Researcher: The target is a bacterial VOC family protein: MQIRTSNTILYCQKWTETVAFYRDVLKLDVHFANEWFVEFSINNCARLSIANEENATIKSCNGKGITVSFQVDDNQSMHNYLMESGVSPTPTKVLWGSTVFYIYDPEGNRIEIWS

The starting nanobody, numbered sequentially along its chain, is: QVQLQESGGGSVQAGGSLRLSCVASGSIFKILIADWYRQAPGKQRELVAGISSRGSTAYGDFVKGRFTISRDNAKNTVYLQMDSLKPEDTAVYYCAALIQLSEDNVKTYWGHGTQVTVSS

The predicted pose of the binder on its target:
Amino acid sequence: MQIRTSNTILYCQKWTETVAFYRDVLKLDVHFANEWFVEFSINNCARLSIANEENATIKSCNGKGITVSFQVDDNQSMHNYLMESGVSPTPTKVLWGSTVFYIYDPEGNRIEIWS
Amino acid sequence: QVQLQESGGGSVQAGGSLRLSCVASGSIFKILIADWYRQAPGKQRELVAGISSRGSTAYGDFVKGRFTISRDNAKNTVYLQMDSLKPEDTAVYYCAALIQLSEDNVKTYWGHGTQVTVSS
């Protein structure tokens, strides 16, 4: 059995604002959208979707229990960009041989950026 | 092809009000999310307000209840009512929209911006 793609769906109270964060701050490309659901492409095989909880039976967990982890080519450049964008990234540190920092989306979901 | 056109900018004294409009025109389309952004000289562009097709809204923290976004779907128009204006609200205001052109075709469009100037 082969899994060909993955999609993580985050259910949000602050849907409009959270969509704007992933679209405009993280600059992810929209793959699919409708009135309550926006699916972003991370790469050819991975997606991240932002769903309005008002249209779903699953509600926001307010960021509890989730870290979305993105590996990037240039951690320092991403950190500088996010500082300039007002996202307030944590200071970089070394964990398990990688350079790592964290940001939070408008729903409070933690995002790990590492390289 | 969709075009966004802002209007309603201008000069006003502090404490005054302005109403911005953004009209979307073109072939058949649906506005999924409409936003107002602003950019002052030397600053990053920032979200002022957003509204979904179902009326769910978001506002930037600096708004503090002074601005109200609304939309009229029959006219394909998005409004920003700006009250209690302050000199720091001086900026170019841009309309942006996530627009569905077809079931599989969604794009973001931007207007050209309208100047808002608030004098003390």

Where does it sit?

Modeller: Across the target's helical stretch from W15 to D24 and the nearby V30 to E35 segment, with the binder's framework reaching target E84. Every structure and binding effect here is a computed prediction, not a measurement.

Researcher: Binder D35, in CDR1, forms a salt bridge with target R23. Would D35->L hurt binding?

Modeller: No, it should help greatly, and this variant becomes the parent, the best design so far. L35 rests against target A20, while binder A97 gains a backbone hydrogen bond to R23 and binder L98 meets target V30 and V38. Beside alanine, a nonpolar side chain is probably cheaper to bury than a carboxylate.

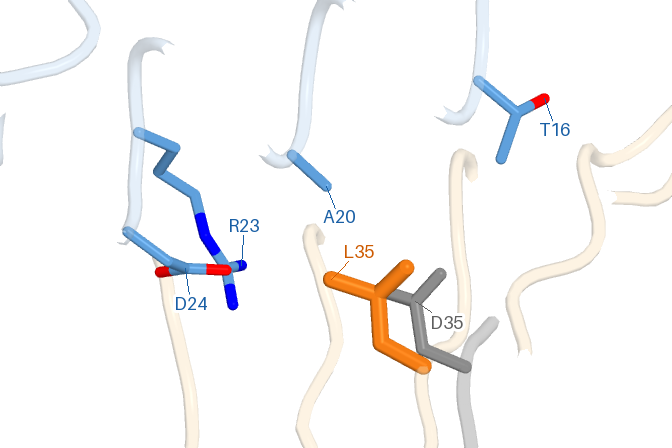
D35->L near target A20 and R23, with the old side chain gray, the new one orange and target residues blue. In every panel, a dashed line is a polar contact in that particular model; the text goes by what most predictions agree on, which may be fewer bonds.

Researcher: In CDR2, I51 and S56 only graze target T16. Is the binder improved by I51->T with S56->Q?

Modeller: It appears so, and both are carried forward. T51 stays peripheral, but Q56 hydrogen-bonds to the target backbone at Q13, W15 and T16 and lies against W15. Binder R54 gains a salt bridge to target E35, though L98 leaves V38. Glutamine's reach is a plausible explanation, but the changes are not separated.

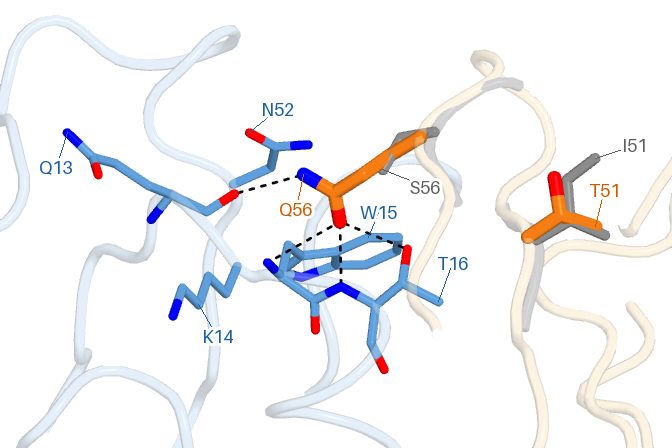
S56->Q and I51->T near target Q13, W15 and T16.

Researcher: R54 holds that salt bridge and Q56 those backbone bonds. Say whether R54->S with Q56->S raises binding.

Modeller: It doesn't; predicted binding falls sharply, so the parent stays. S54 has no stable partner and S56 keeps just a hydrogen bond to target T16, although L98 regains V38. Serine seems too short to replace these contacts, but this pair cannot show which loss matters.

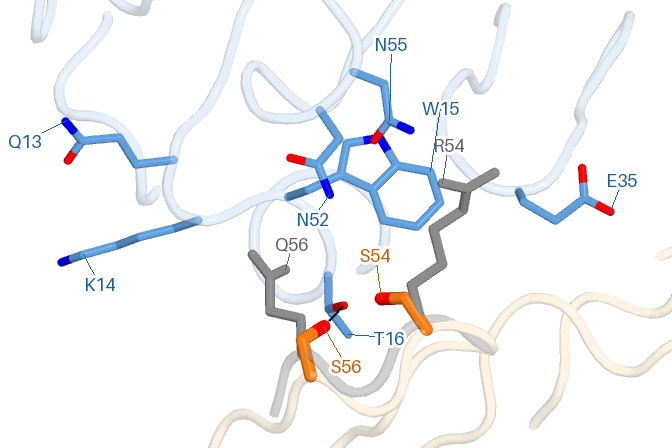
Q56->S and R54->S near target W15, T16 and E35.

Researcher: CDR1's I33 nestles against target W15 and V19. How does I33->F affect the thermodynamic favourability of binding?

Modeller: It goes down steeply in the prediction, and no reliable placement emerges. Phenylalanine is also hydrophobic, so I suspect its ring is the wrong size or shape for this spot.

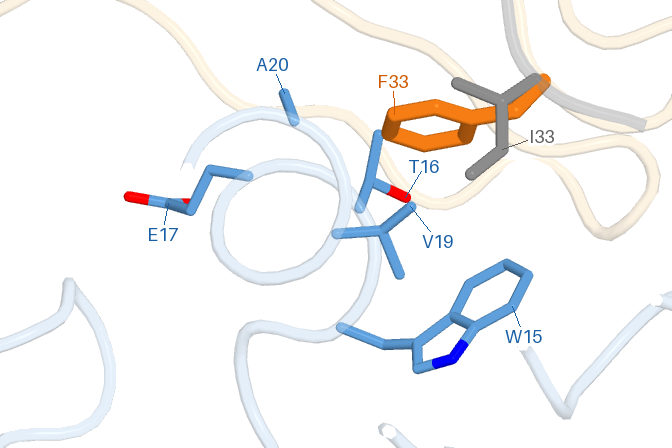
I33->F laid onto the parent's pose, near target W15 and V19.

Researcher: G50 in CDR2 brushes target T16, and T108 in CDR3 lies against target R23. How does G50->R with T108->I change affinity?

Modeller: Probably lowers it a lot. The modelled binder has no trustworthy position. Arginine may not fit where glycine sat, but either change could be responsible.

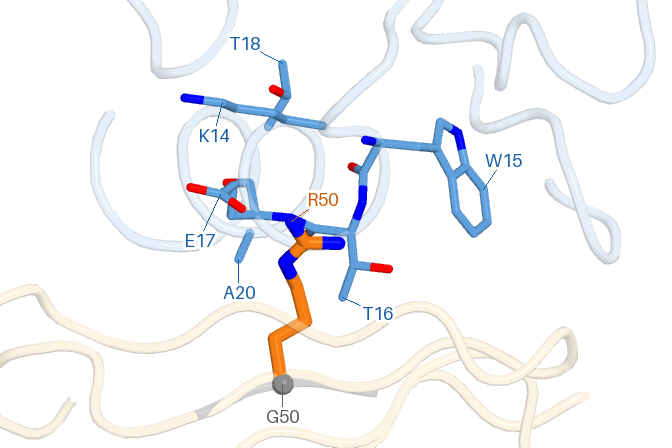
G50->R laid onto the parent's pose, near target T16 and A20.

Researcher: L35 touches target A20, and R54 pairs with target E35. Would L35->G with R54->Q be a gain or a loss?

Modeller: Neither one, as computed, but the binder sits differently. G35 skims target S88, and Q54 meets target K14, E107 and G108. That says little about whether the original arrangement can spare leucine. The parent stays.

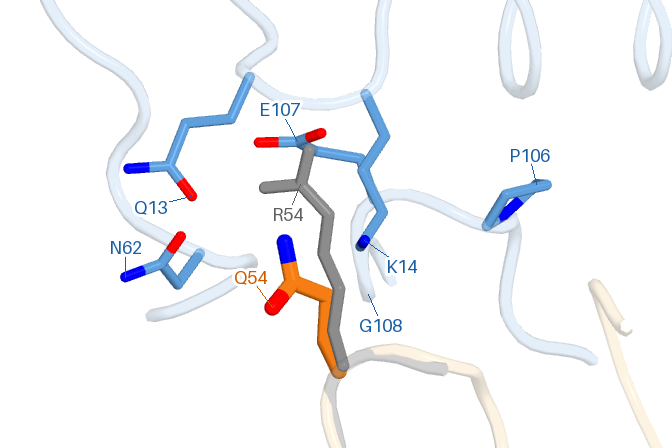
R54->Q with the parent laid onto the new pose, near target K14, E107 and G108.

Researcher: CDR3's A97 hydrogen-bonds to target R23 through its backbone. Would A97->S hurt?

Modeller: No, likely no real effect, and it is not kept. S97 makes the same bond, presumably because a main-chain contact is indifferent to so small a side-chain difference.

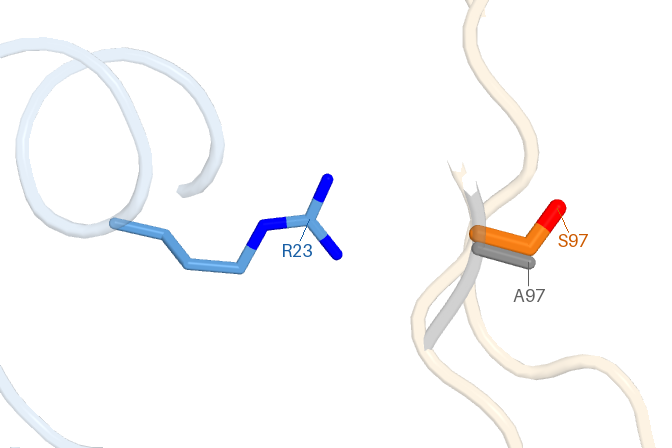
A97->S beside target R23.

Researcher: Back to R54 and its salt bridge with target E35. Is the binder improved by R54->T alone?

Modeller: It appears not; predicted binding holds level. T54 makes no lasting contact, so the bridge seems dispensable. That points to losing Q56 as the likelier problem in the double serine variant.

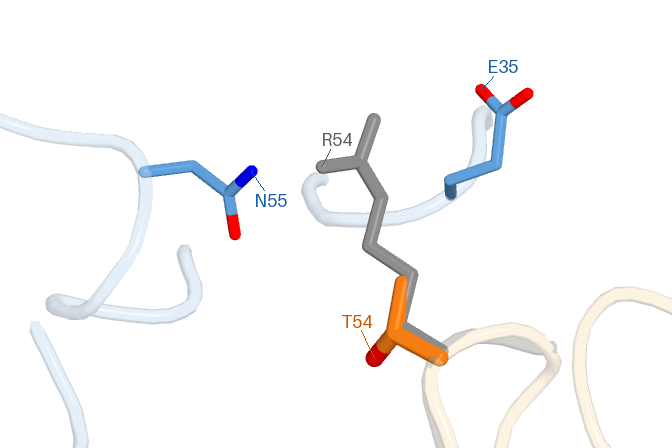
R54->T near target E35 and N55.

Researcher: A58, in CDR2, sits against target E17. Say whether A58->L raises binding.

Modeller: It doesn't; it is expected to lower it. L58 touches both T16 and E17 on the target, but covering polar groups with a bulky hydrocarbon may cost more than it returns.

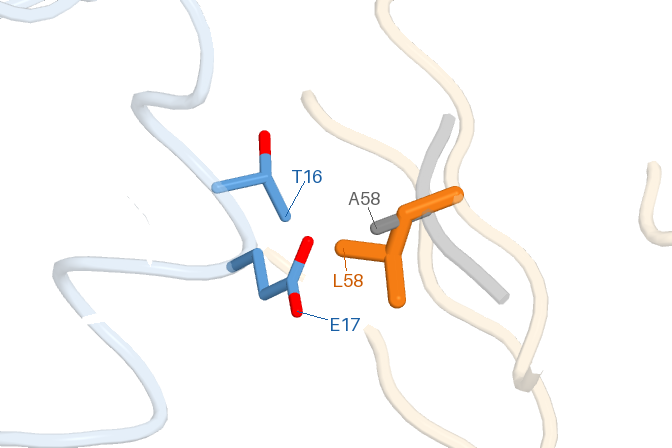
A58->L beside target T16 and E17.

Researcher: CDR2's S52 rests on target W15. How does S52->N affect the favourability of binding?

Modeller: It goes down in the model. The asparagine keeps W15 and adds a hydrogen bond to target T16, but its neighbours rearrange. Binder R54 trades target E35 for N55, and binder Q56 loses the Q13 backbone, bonding to target N52 and E54. The larger residue may disturb a well-fitted loop.

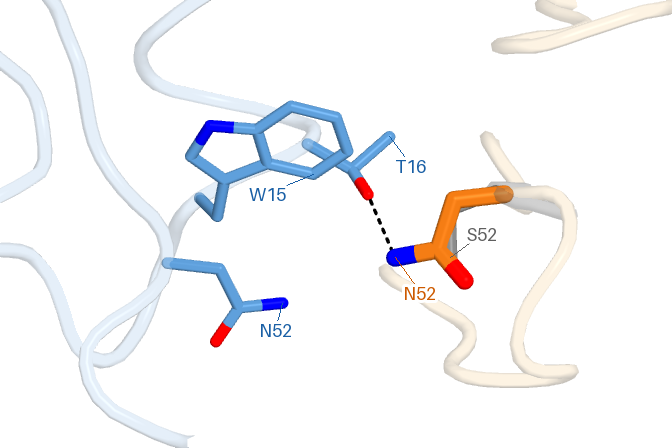
S52->N near target W15, T16 and N52.

Researcher: T51 hardly reaches target T16, while L98 in CDR3 contacts target V30. How does T51->Y with L98->R change affinity?

Modeller: Probably lowers it severely, with no dependable complex predicted. A charge beside valine could be unfavourable, or tyrosine could distort CDR2; the two effects cannot be told apart.

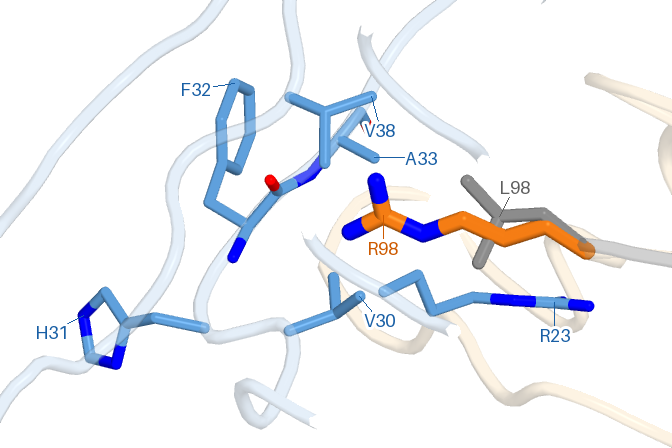
L98->R laid onto the parent's pose, near target R23, V30 and V38.

Researcher: Would R54->N, again replacing the partner of target E35, be a gain or a loss?

Modeller: Neither is predicted, so arginine remains. Binder N54 only brushes target E35, N52 and N55. As with threonine, the charge seems to add little, perhaps because water competes for the salt bridge.

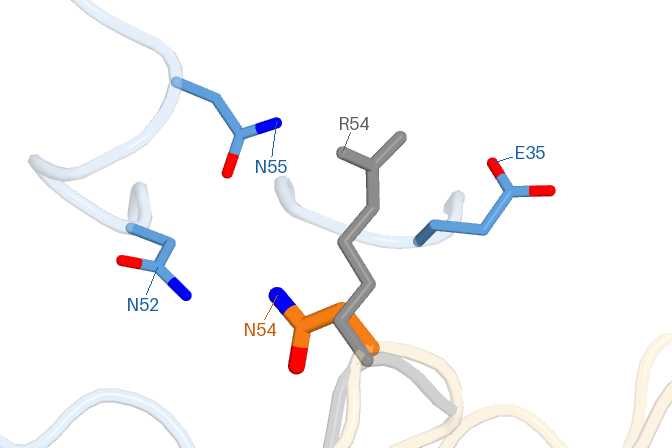
R54->N near target E35, N52 and N55.

Researcher: Next door, S53 makes marginal contact with target E35. Would S53->P hurt?

Modeller: Yes, it's predicted to hurt badly. P53 presses against E35, while binder R54 loses its hold on that residue and binder K30 no longer packs there. Since R54's bridge looks expendable, proline's rigid backbone may be doing wider harm by reshaping CDR2.

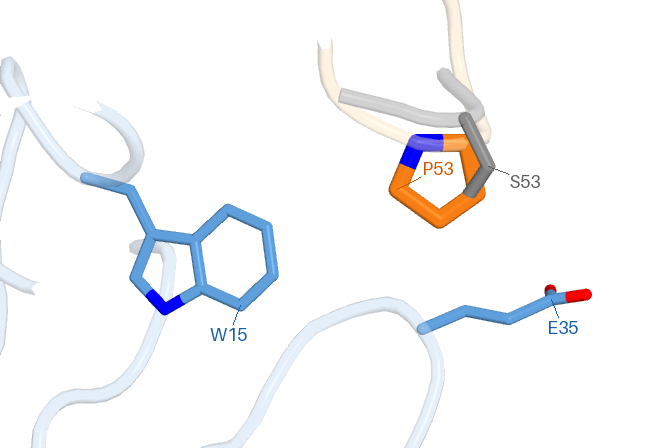
S53->P near target W15 and E35.

Researcher: CDR1's L32 lies along target A33, N34 and E35, and S52 touches target W15. Is the binder improved by L32->R with S52->A?

Modeller: It appears not; predicted binding worsens drastically, leaving no credible docking. Arginine may fit poorly where leucine lay against the strand, though losing the serine hydroxyl could also contribute.

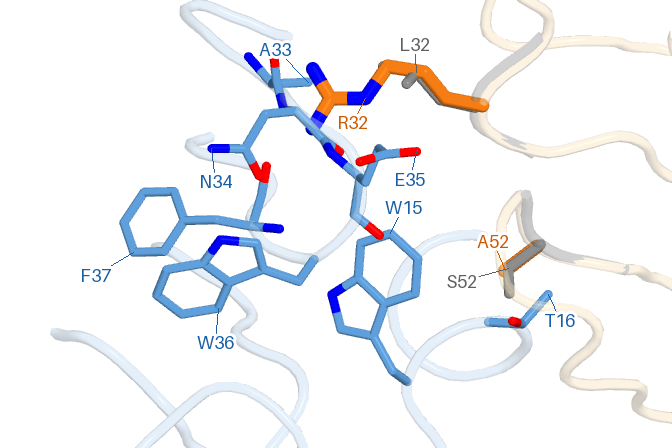
L32->R and S52->A laid onto the parent's pose, near target W15, A33, N34 and E35.

Researcher: L35 meets target A20, and T51 is barely in reach of target T16. Say whether L35->I with T51->R raises binding.

Modeller: It doesn't; modelled binding is flat, and neither is kept. I35 still covers A20 and R51 stays peripheral, though binder A97 loses its bond to target R23. Isoleucine apparently does leucine's job, and position 51 can take a long side chain.

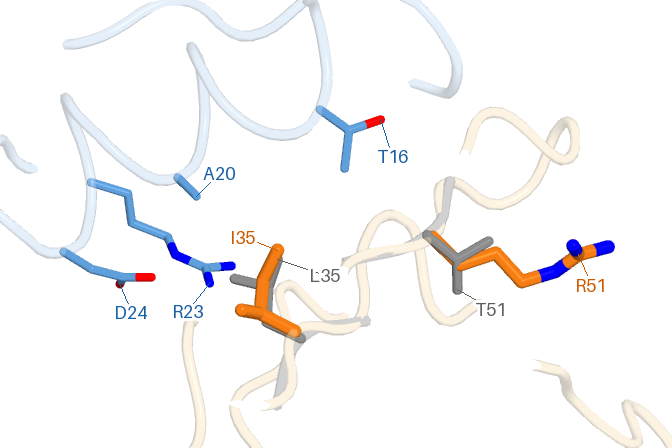
L35->I and T51->R near target T16, A20 and R23.

Researcher: L98 contacts target V30. How does L98->F affect the favourability of binding?

Modeller: It is essentially unaffected in the prediction, so leucine stays. F98 spreads over target V19, R23 and V30, but A97's backbone bond to R23 disappears. The extra packing and the lost bond may cancel.

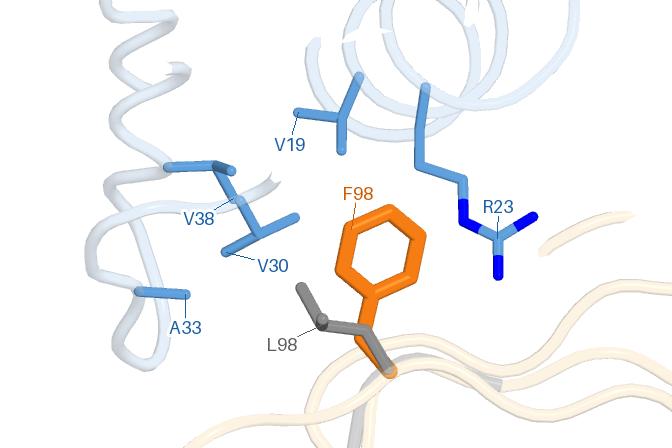
L98->F near target V19, R23 and V30.

Researcher: L32 covers target A33 to E35, and I33 touches target W15 and V19. How does L32->G with I33->V change affinity?

Modeller: Probably lowers it greatly; no convincing bound arrangement is found. Both changes remove hydrophobic surface, and glycine may also loosen CDR1, so neither takes the blame alone.

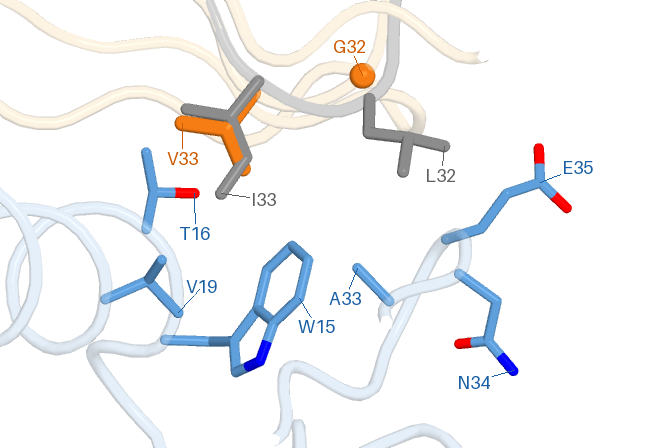
I33->V and L32->G laid onto the parent's pose, near target W15, V19, A33 and N34.

Researcher: Which design comes out best overall?

Modeller: The one carrying D35->L, I51->T and S56->Q: QVQLQESGGGSVQAGGSLRLSCVASGSIFKILIALWYRQAPGKQRELVAGTSSRGQTAYGDFVKGRFTISRDNAKNTVYLQMDSLKPEDTAVYYCAALIQLSEDNVKTYWGHGTQVTVSS

It is predicted to bind far better than the start, with moderate confidence in the interface.

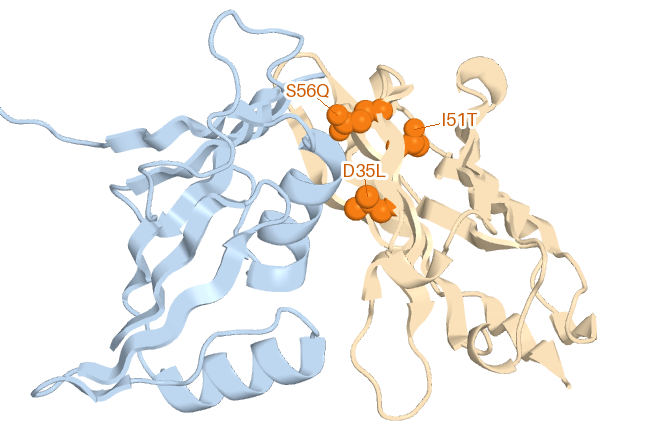
The final complex, with the target pale blue, the binder pale orange and the changed side chains as orange spheres.

Researcher: What does this target want from a binder?

Modeller: The predictions favour a nonpolar centre with closely fitted polar contacts around it. On the binder, that means leucine or isoleucine at 35 over target A20, I33 against target W15 and V19, and leucine or phenylalanine at 98 by target V30. L32 along the target's A33 strand looks worth keeping, though it only changes in pairs. Q56 probably anchors CDR2 to the target backbone from Q13 to T16, while framework Y37 and Q44 hydrogen-bond to target D24 and E84.

Binder positions 52 and 58 seem to prefer their small serine and alanine, whereas 51, 54 and 97 allow some variety. The predictions argue against aspartate at 35, phenylalanine at 33 and proline at 53, and, less certainly, arginine at 32, 50 or 98. An extra contact or salt bridge is not in itself a predicted gain.